# Substitutions in a minibinder against a bacterial anti-sigma factor antagonist

The starting design is a 75-residue minibinder that lays two helices against a mostly helical patch of its target, a bacterial anti-sigma factor antagonist. All structures and binding effects here are inferred by computation, not observed.

Target sequence: MGAILNTTAFVSDKVQTNGDISVIKVKGYLDATTSEELDSKIDEMLKAKHFNIIVDLHEVEYVSSMGWGVFLSKIRDVRMNDGDLKLARMQPDVYEVYRVLEFELFLKSYDTLAEAIAGFSRNGHAIS

Starting binder: PSRRERIEAEMAEIERKLEKEQAELRRLIRDYFEALDRQGSLSAEEKRAFFGAIQATMDRMIPLLARYRELRRQL

Structure prediction before any mutation:
């Protein structure tokens, strides 16, 4: 019954304007509760027609299965709208889990925000 | 067997365990997407069941990954 320590997902107020890219800054732990908060925040952004999203994980120490599930469920929605959801700046332990769970098959990750932003310049797949 | 050979044998055993857990994760993730495709959406309870199973697999893998890293440092 005890209170769950809230590790609150933070949203950056800074909206990058290179192709209307939105950056969500998350801090602490993405557990079951904070993952639902992030899920709701991304839904608000999709409703507002923000389909180019970077999730900045620089201050995230842990991602639960529910946290990964948010990213996996939202990537379908954003890509159906010709956008993408990109991860940036994962800490080493989080990155190791990302690799071992083979999430790179579904979610792109970048070492820096600048690289993640640059990833939208070509819009990915149909290279010519 | 030498110390190096014992370390390498333990690392190989961890690799086998991780491979089995990764296969289970692939199956669980596939089942999730298939359910989502079939139903269009999932209830909170359905999501918790799928990701509860995935969490259990992650919880088994994380200490194996930590042990593997430690053994590798000893080589």
């Amino acid at each position: 019954m005890g209170a769950i320590l809230n590790t609150t997902a933070f949203v950056s107020d800074k909206v990058q304007t290179n192709g209307d890219i939105s950056v969500i800054k998350v801090k602490g732990y993405l557990d079951a509760t904070t993952s639902e908060e992030l899920d709701s925040k991304i839904d608000e952004m999709l409703k507002a027609k923000h389909f180019n999203i970077i999730v900045d994980l620089h201050e995230v120490e842990y991602v639960s299965s529910m946290g990964w599930g948010v990213f996996l469920s939202k990537i379908r929605d954003v890509r159906m709208n010709d956008g993408d959801l990109k991860l940036a700046r994962m800490q080493p332990d989080v990155y190791e889990v990302y690799r071992v769970l083979e999430f790179e098959l579904f979610l792109k990750s970048y070492d820096t925000l600048a690289e993640a932003i640059a990833g939208f310049s070509r819009n990915g797949h149909a290279i010519s | 067997p030498s110390r190096r050979e014992r370390i390498e044998a333990e690392m190989a055993e961890i690799e086998r365990k991780l491979e089995k857990e990764q296969a289970e994760l692939r199956r669980l993730i596939r089942d999730y997407f298939e359910a989502l495709d079939r139903q269009g959406s999932l209830s909170a309870e359905e999501k918790r069941a799928f990701f509860g199973a995935i969490q259990a697999t992650m919880d088994r893998m994380i200490p194996l990954l930590a042990r593997y890293r430690e053994l590798r440092r000893q080589l």

The binder's first helix runs from target Val100 to target Arg76, while its second crosses target Ser65 and reaches target Glu96. Below, residues belong to the binder unless labelled as the target's. Each variant is built from and compared with the current lead, initially the starting design.

## Arg26 to Ser, Phe33 to Glu, Arg69 to Glu

Weaker or stronger: the binder with these substitutions? Weaker, by prediction.

Arg26 and Arg69 form salt bridges with target Glu102 and Glu96, and Phe33 rests on target Leu72 and Arg76. The variant has no reliable pose, perhaps because it removes both positive charges and an aromatic contact.

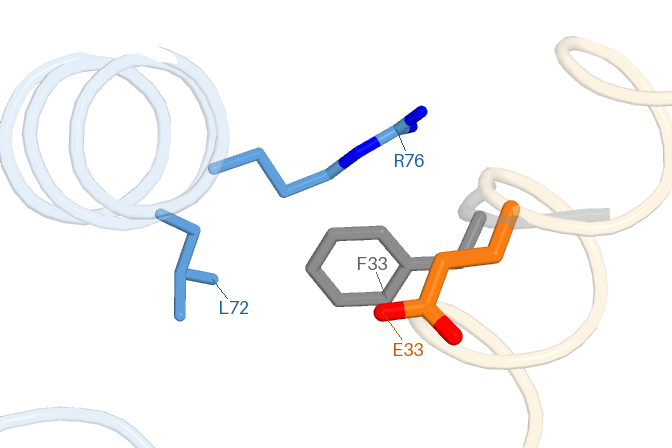
Phe33 to Glu, overlaid on the earlier pose near target Leu72 and Arg76, with the old side chain gray, the new orange and target residues blue. The close-ups each come from a single predicted structure, whose polar contacts are dashed; a bond that most other predictions lack is treated as absent in the text.

## Leu25 to Tyr, Phe51 to Ala, Leu65 to Ile

Is there any binding benefit from this trio? None; it is a predicted liability.

Leu25 meets target Leu101, Phe51 covers target Ser65, Met66 and Gly69, and Leu65 touches target Glu96 and Val100. No dependable pose emerges. Alanine plausibly leaves the ring's space empty, though the other substitutions may contribute.

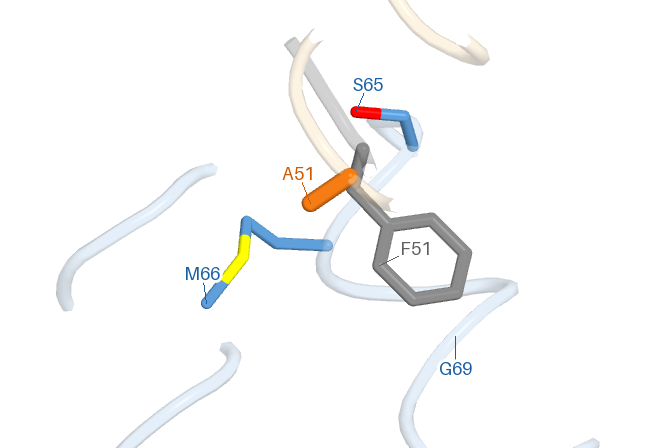
Phe51 to Ala, with target Ser65, Met66 and Gly69.

## Arg26 to Lys, Phe51 to Asp, Arg69 to Glu

If these substitutions were made, would you expect a stronger or weaker binder? Weaker, the modelling says.

Lysine keeps the charge facing target Glu102, but aspartate replaces a hydrophobic contact and Glu69 could repel target Glu96. The variant's placement is uncertain.

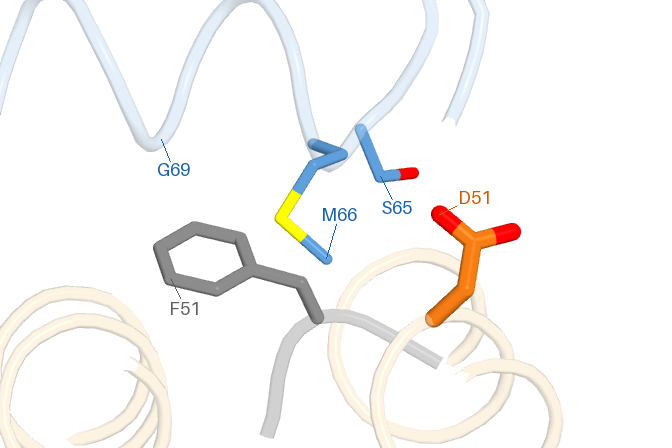
Phe51 to Asp, with target Ser65, Met66 and Gly69.

## Arg26 to Gln, Phe33 to Leu, Phe51 to Asn

Suppose the current lead acquires these changes: which way would predicted binding move? Downward, most likely.

No convincing pose remains. Removing the rings from both helices, along with the charge facing target Glu102, may sacrifice too much contact.

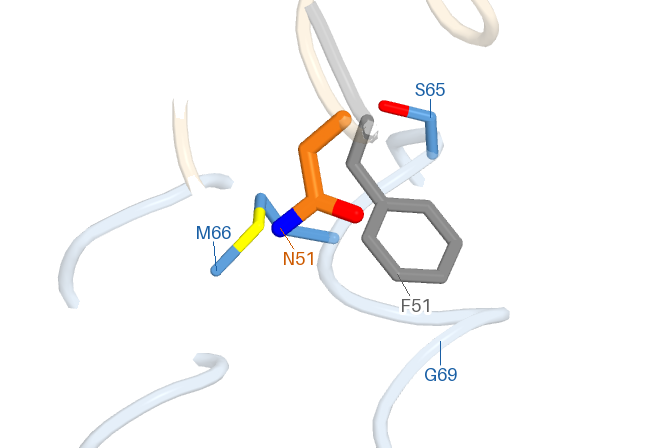
Phe51 to Asn, overlaid on the earlier pose near target Ser65, Met66 and Gly69.

## Leu28 to Ala, Gly52 to Thr, Leu65 to Val

Weaker or stronger with these three? Predicted weaker.

Only Leu65 has steady contacts, with target Glu96 and Val100, and the variant's pose is unresolved. Valine, like isoleucine, branches near the backbone and may fit poorly here, but the other substitutions could disturb the binder's fold.

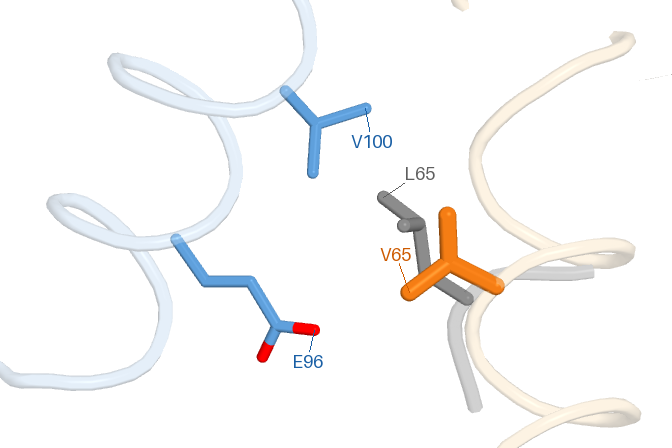
Leu65 to Val, with target Glu96 and Val100.

## Arg26 to His, Tyr32 to Asn, Leu65 to Asn

Does binding benefit from this combination? Yes, a predicted benefit, and it becomes the current lead.

His26 trades the salt bridge for a hydrogen bond to the backbone of target Leu101 and packing against target Glu102, Leu105 and Phe106. Asn65 hydrogen-bonds to target Glu96 while still touching target Val100. Asn32, like the tyrosine, only grazes the target.

The pose shifts, bringing Leu25 onto target Phe103 and moving Phe33 off target Leu72. The new hydrogen bonds may help, but no single substitution can be credited.

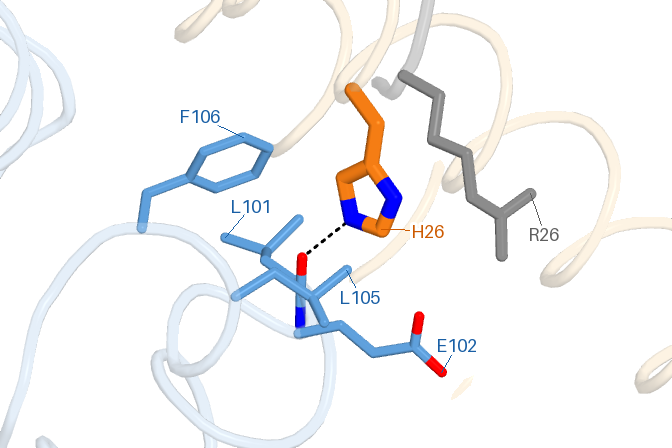
Arg26 to His, with target Leu101, Glu102, Leu105 and Phe106.

## His26 to Gln, Phe33 to Val, Asp37 to Glu

Would you call this variant stronger or weaker? Much weaker, as modelled.

It has no trustworthy pose. Valine probably cannot span target Ile75, Arg76 and Phe106 as Phe33 does. Glutamine may lose histidine's packing, and glutamate lengthens the salt-bridge partner of target Arg76.

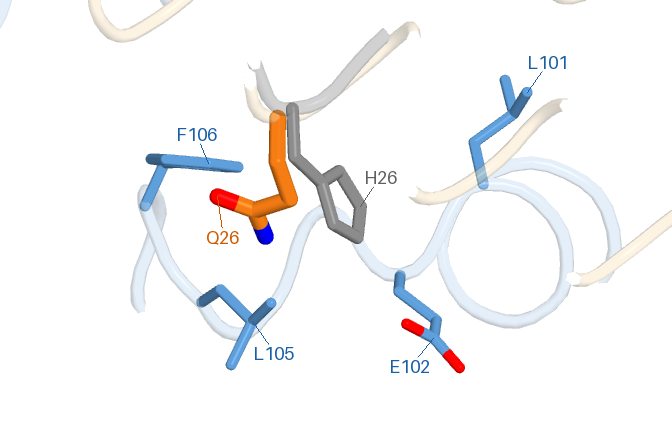
His26 to Gln, overlaid on the earlier pose near target Leu101, Glu102, Leu105 and Phe106.

## Leu25 to Asp, Phe51 to Trp

If the current lead takes this pair, where does predicted binding go? Sharply downward.

Aspartate puts a charge where Leu25 meets hydrophobic target Leu101 and Phe103. Tryptophan may be too bulky against target Met66 and Gly69. Either could explain why no reliable pose appears.

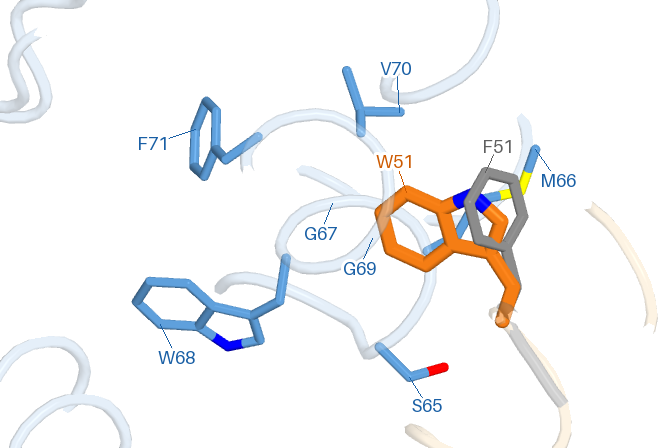
Phe51 to Trp, overlaid on the earlier pose near target Ser65 through Phe71.

## Arg30 to Lys, Lys47 to Leu, Arg69 to Met

Weaker or stronger after these substitutions? Far weaker, by prediction.

Arg30 lies against target Phe106, while Lys47 and Arg69 only brush target Asp39 and Glu96. The pose becomes uncertain. Losing positive charges near acids may matter, but such light contacts hardly explain so large a drop.

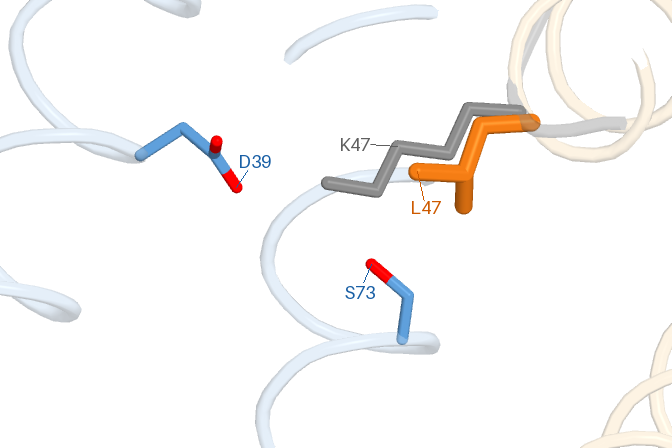
Lys47 to Leu, overlaid on the earlier pose near target Asp39 and Ser73.

## Asp37 to Arg, Phe50 to Pro

Any binding benefit from these two? None; they are a large predicted liability.

Arginine turns the salt bridge with target Arg76 into likely repulsion. Proline removes a ring that contacts target Leu72 and may kink the second helix. The variant cannot be placed with confidence.

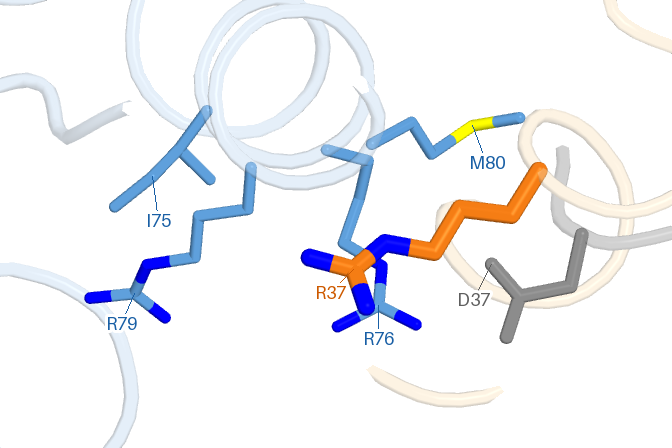
Asp37 to Arg, overlaid on the earlier pose near target Ile75, Arg76, Arg79 and Met80.

## Phe33 to Thr, Phe50 to Met, Thr57 to Leu

With these changes, would you expect a stronger or weaker binder? Much weaker, computationally.

Thr57 only skims target Leu101, so the likelier cost is the two rings: Phe33 on target Ile75, Arg76 and Phe106, and Phe50 on target Leu72. No clear pose results.

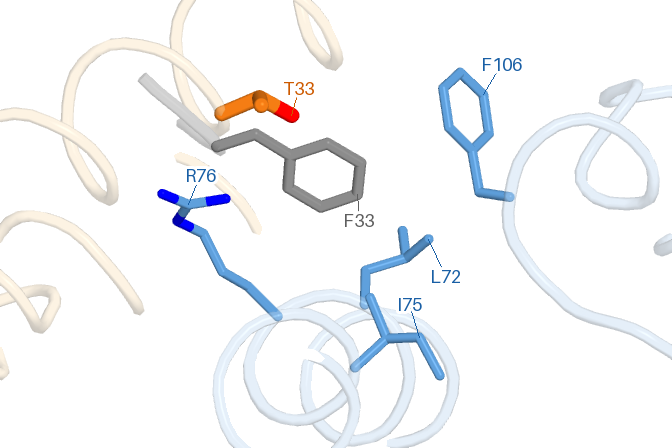
Phe33 to Thr, with target Leu72, Ile75, Arg76 and Phe106.

## Gln22 to Glu, Leu25 to Ile

Imagine the current lead with this pair: which way does predicted binding move? Steeply downward.

Gln22 hydrogen-bonds to the backbone of target Val100 beside target Glu102. Glutamate lacks the amide donor and brings like charges together, while isoleucine reshapes the contact with target Leu101 and Phe103. Either may underlie the unsettled pose.

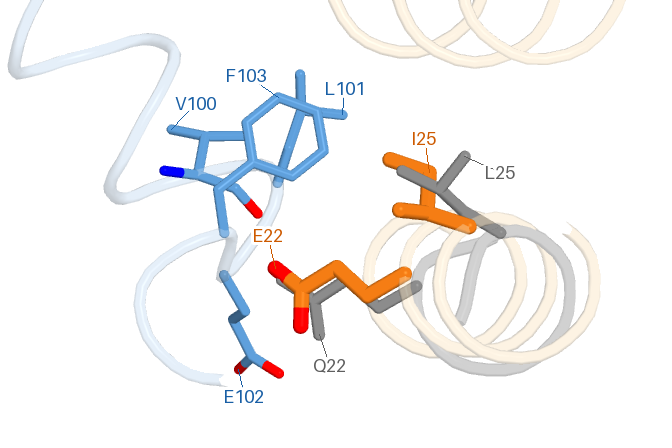
Gln22 to Glu and Leu25 to Ile, overlaid on the earlier pose near target Val100 through Phe103.

## Leu25 to Trp, Phe33 to Tyr, Arg69 to Tyr

Weaker or stronger with this set? Predicted to be far weaker.

No dependable pose is found. Tryptophan may crowd target Leu101 and Phe103, and Tyr33 adds a hydroxyl to largely hydrophobic packing. Tyr69 removes a charge near target Glu96.

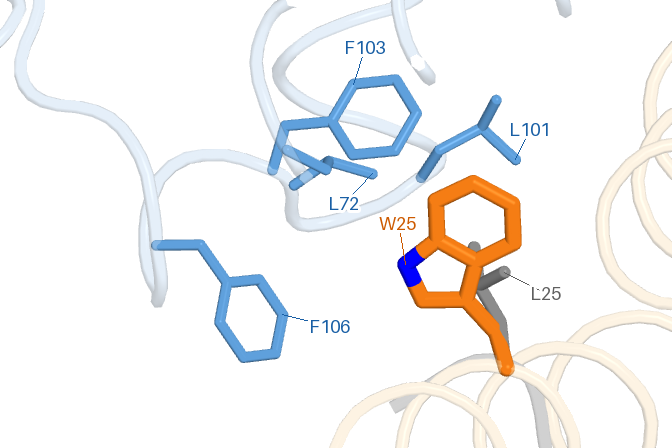
Leu25 to Trp, with target Leu72, Leu101, Phe103 and Phe106.

## Asn32 to Arg, Gln55 to Asn, Met61 to Ala

Do these bring any binding benefit? No, the modelled penalty is large.

The pose is unresolved. Shorter side chains may miss Gln55's hydrogen bond to target Ser65 and Met61's packing against target Val100 and Leu101. Arg32 adds bulk and charge near target Ser73.

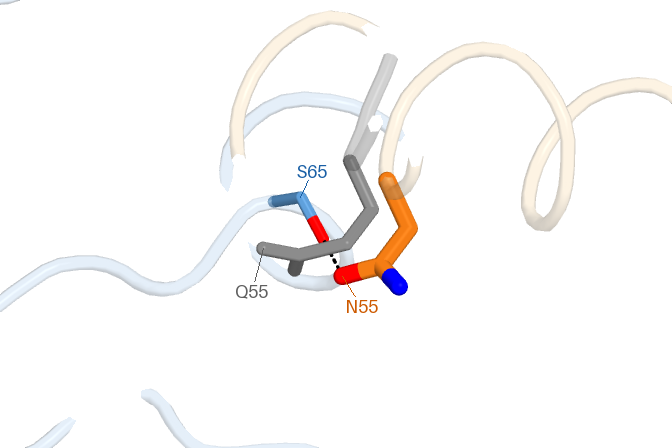
Gln55 to Asn, with target Ser65.

## Phe51 to Tyr, Ile54 to Met, Met61 to Tyr

Would these substitutions make a stronger or weaker binder? Weaker, the prediction suggests.

Phe51 contacts target Met66 and Gly69, Ile54 target Ser65, and Met61 target Val100 and Leu101. The replacements are larger or longer and may overfill these sites, although no reliable pose confirms that.

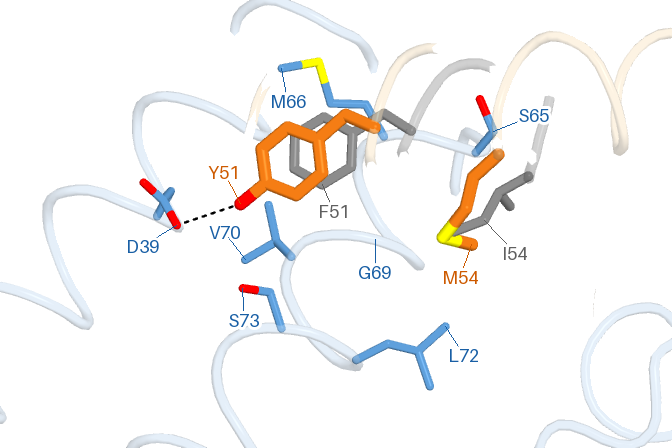
Phe51 to Tyr and Ile54 to Met, with nearby target residues including Ser65, Met66 and Gly69.

## Asn32 to Tyr, Gln55 to Tyr

If the current lead acquires both, where does predicted binding go? Sharply upward, making this the current lead.

The restored Tyr32 settles against target Ser73, which asparagine only grazed. Tyr55 gives up the hydrogen bond to target Ser65 but packs against both that residue and target Met66. Phe51 moves from target Met66 onto target Leu72 and Ser73, and Leu18 reaches target Val100. Broader aromatic coverage plausibly explains the gain, though neither tyrosine is tested alone.

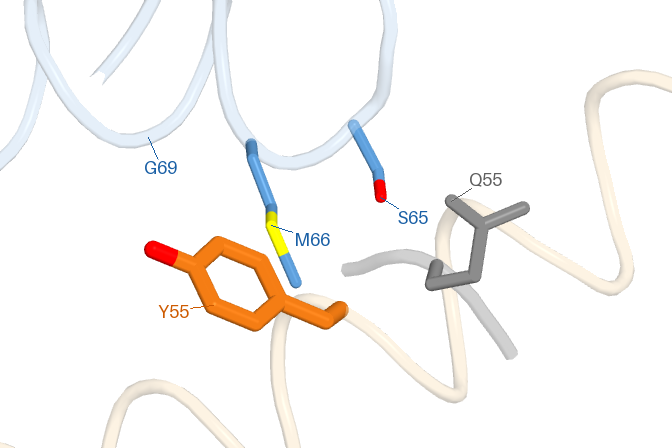
Gln55 to Tyr, with target Ser65, Met66 and Gly69.

## Glu8 to Leu, Glu24 to Arg, His26 to Arg

Weaker or stronger with this trio? Stronger, by prediction, so all three carry forward.

Arg26 recovers the salt bridge with target Glu102 and keeps touching target Leu105, while histidine's backbone hydrogen bond and contact with target Phe106 disappear. Elsewhere, Ile62 gains target Ser65 and Arg69 gains target Asp93.

Positions 8 and 24 make no steady target contact. Removing their negative charges might still suit this site's acidic edge, so Arg26 cannot take sole credit.

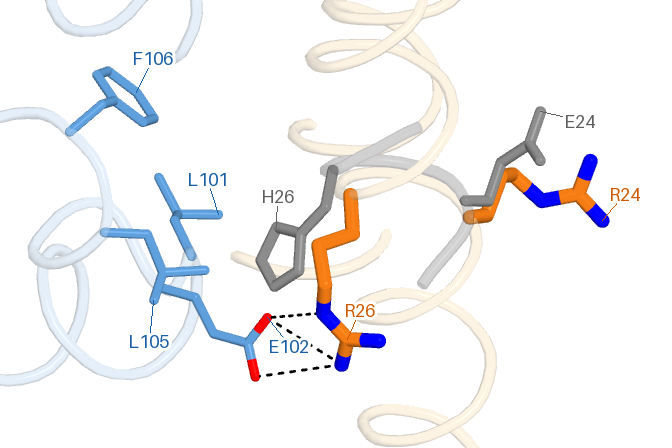
His26 to Arg and Glu24 to Arg, with target Leu101, Glu102, Leu105 and Phe106.

## Leu18 to Phe, Phe33 to Leu

Is there any binding benefit here? None; the predicted loss is large.

Phe18 touches target Val100 just as leucine does. Leu33, however, retains only target Phe106, losing target Leu72, Ile75 and Arg76, and several second-helix contacts vanish too. The smaller side chain at 33 is the likelier cause.

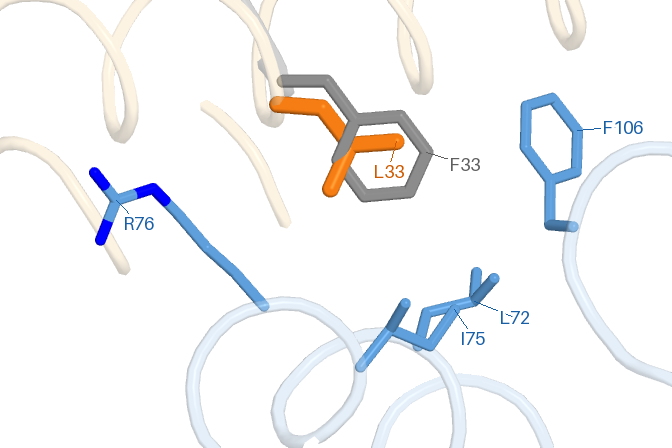
Phe33 to Leu, with target Leu72, Ile75, Arg76 and Phe106.

## Gln22 to Lys, Tyr55 to Phe, Ile62 to Glu

If these were made, would you expect a stronger or weaker binder? Much weaker, as computed.

Lys22 loses the backbone hydrogen bond to target Val100. Glu62 exchanges packing on target Ser65 and Val97 for a hydrogen bond and packing with target Tyr62, and Glu19 ends up near like-charged target Glu102. Phe55 keeps tyrosine's contacts and adds target Gly69, so the other two substitutions look more suspect.

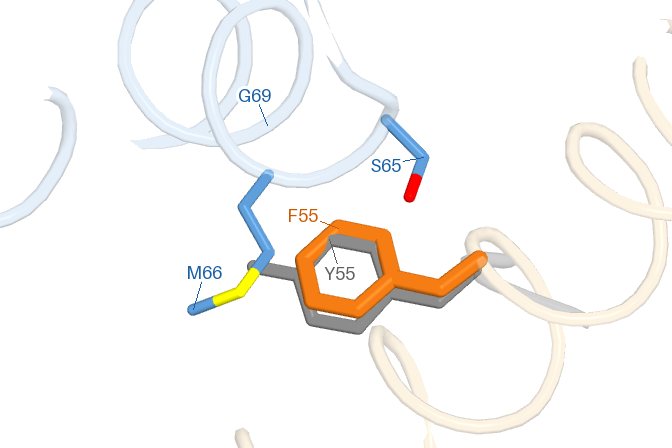
Tyr55 to Phe, with target Ser65, Met66 and Gly69.

## The resulting design

The best design carries Glu8 to Leu, Glu24 to Arg, Gln55 to Tyr and Leu65 to Asn, with positions 26 and 32 back at their original residues. Its predicted binding is far better than the starting design's, and its interface is confidently modelled.

Final binder: PSRRERILAEMAEIERKLEKEQARLRRLIRDYFEALDRQGSLSAEEKRAFFGAIYATMDRMIPLNARYRELRRQL

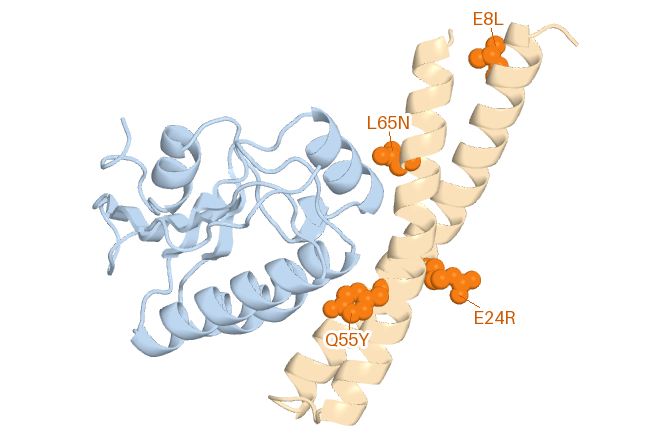
The final complex, with the target pale blue, the binder pale orange and side chains that differ from the start as orange spheres.

## What this target wants

The predictions favor a hydrophobic centre. Phe33 and Phe51 flank target Leu72, Leu25, Met58 and Met61 cover target Leu101, and Ile62 meets target Val97. The best design also has aromatic rings at 32 and at 55, the latter over target Ser65 and Met66.

Around that centre, they favor matched polar partners: Gln22 for the backbone of target Val100, Asp37 for target Arg76, and arginines at 26, 69 and 72 for target Glu102, Asp93 and Glu96. Histidine at 26 and asparagine at 65 each appear in an improved variant.

They disfavor combinations that replace Phe33, Phe51 or Leu25, remove Gln22's hydrogen bond, bring like charges together or put proline in a helix. Because substitutions always come in groups, these preferences remain inferences.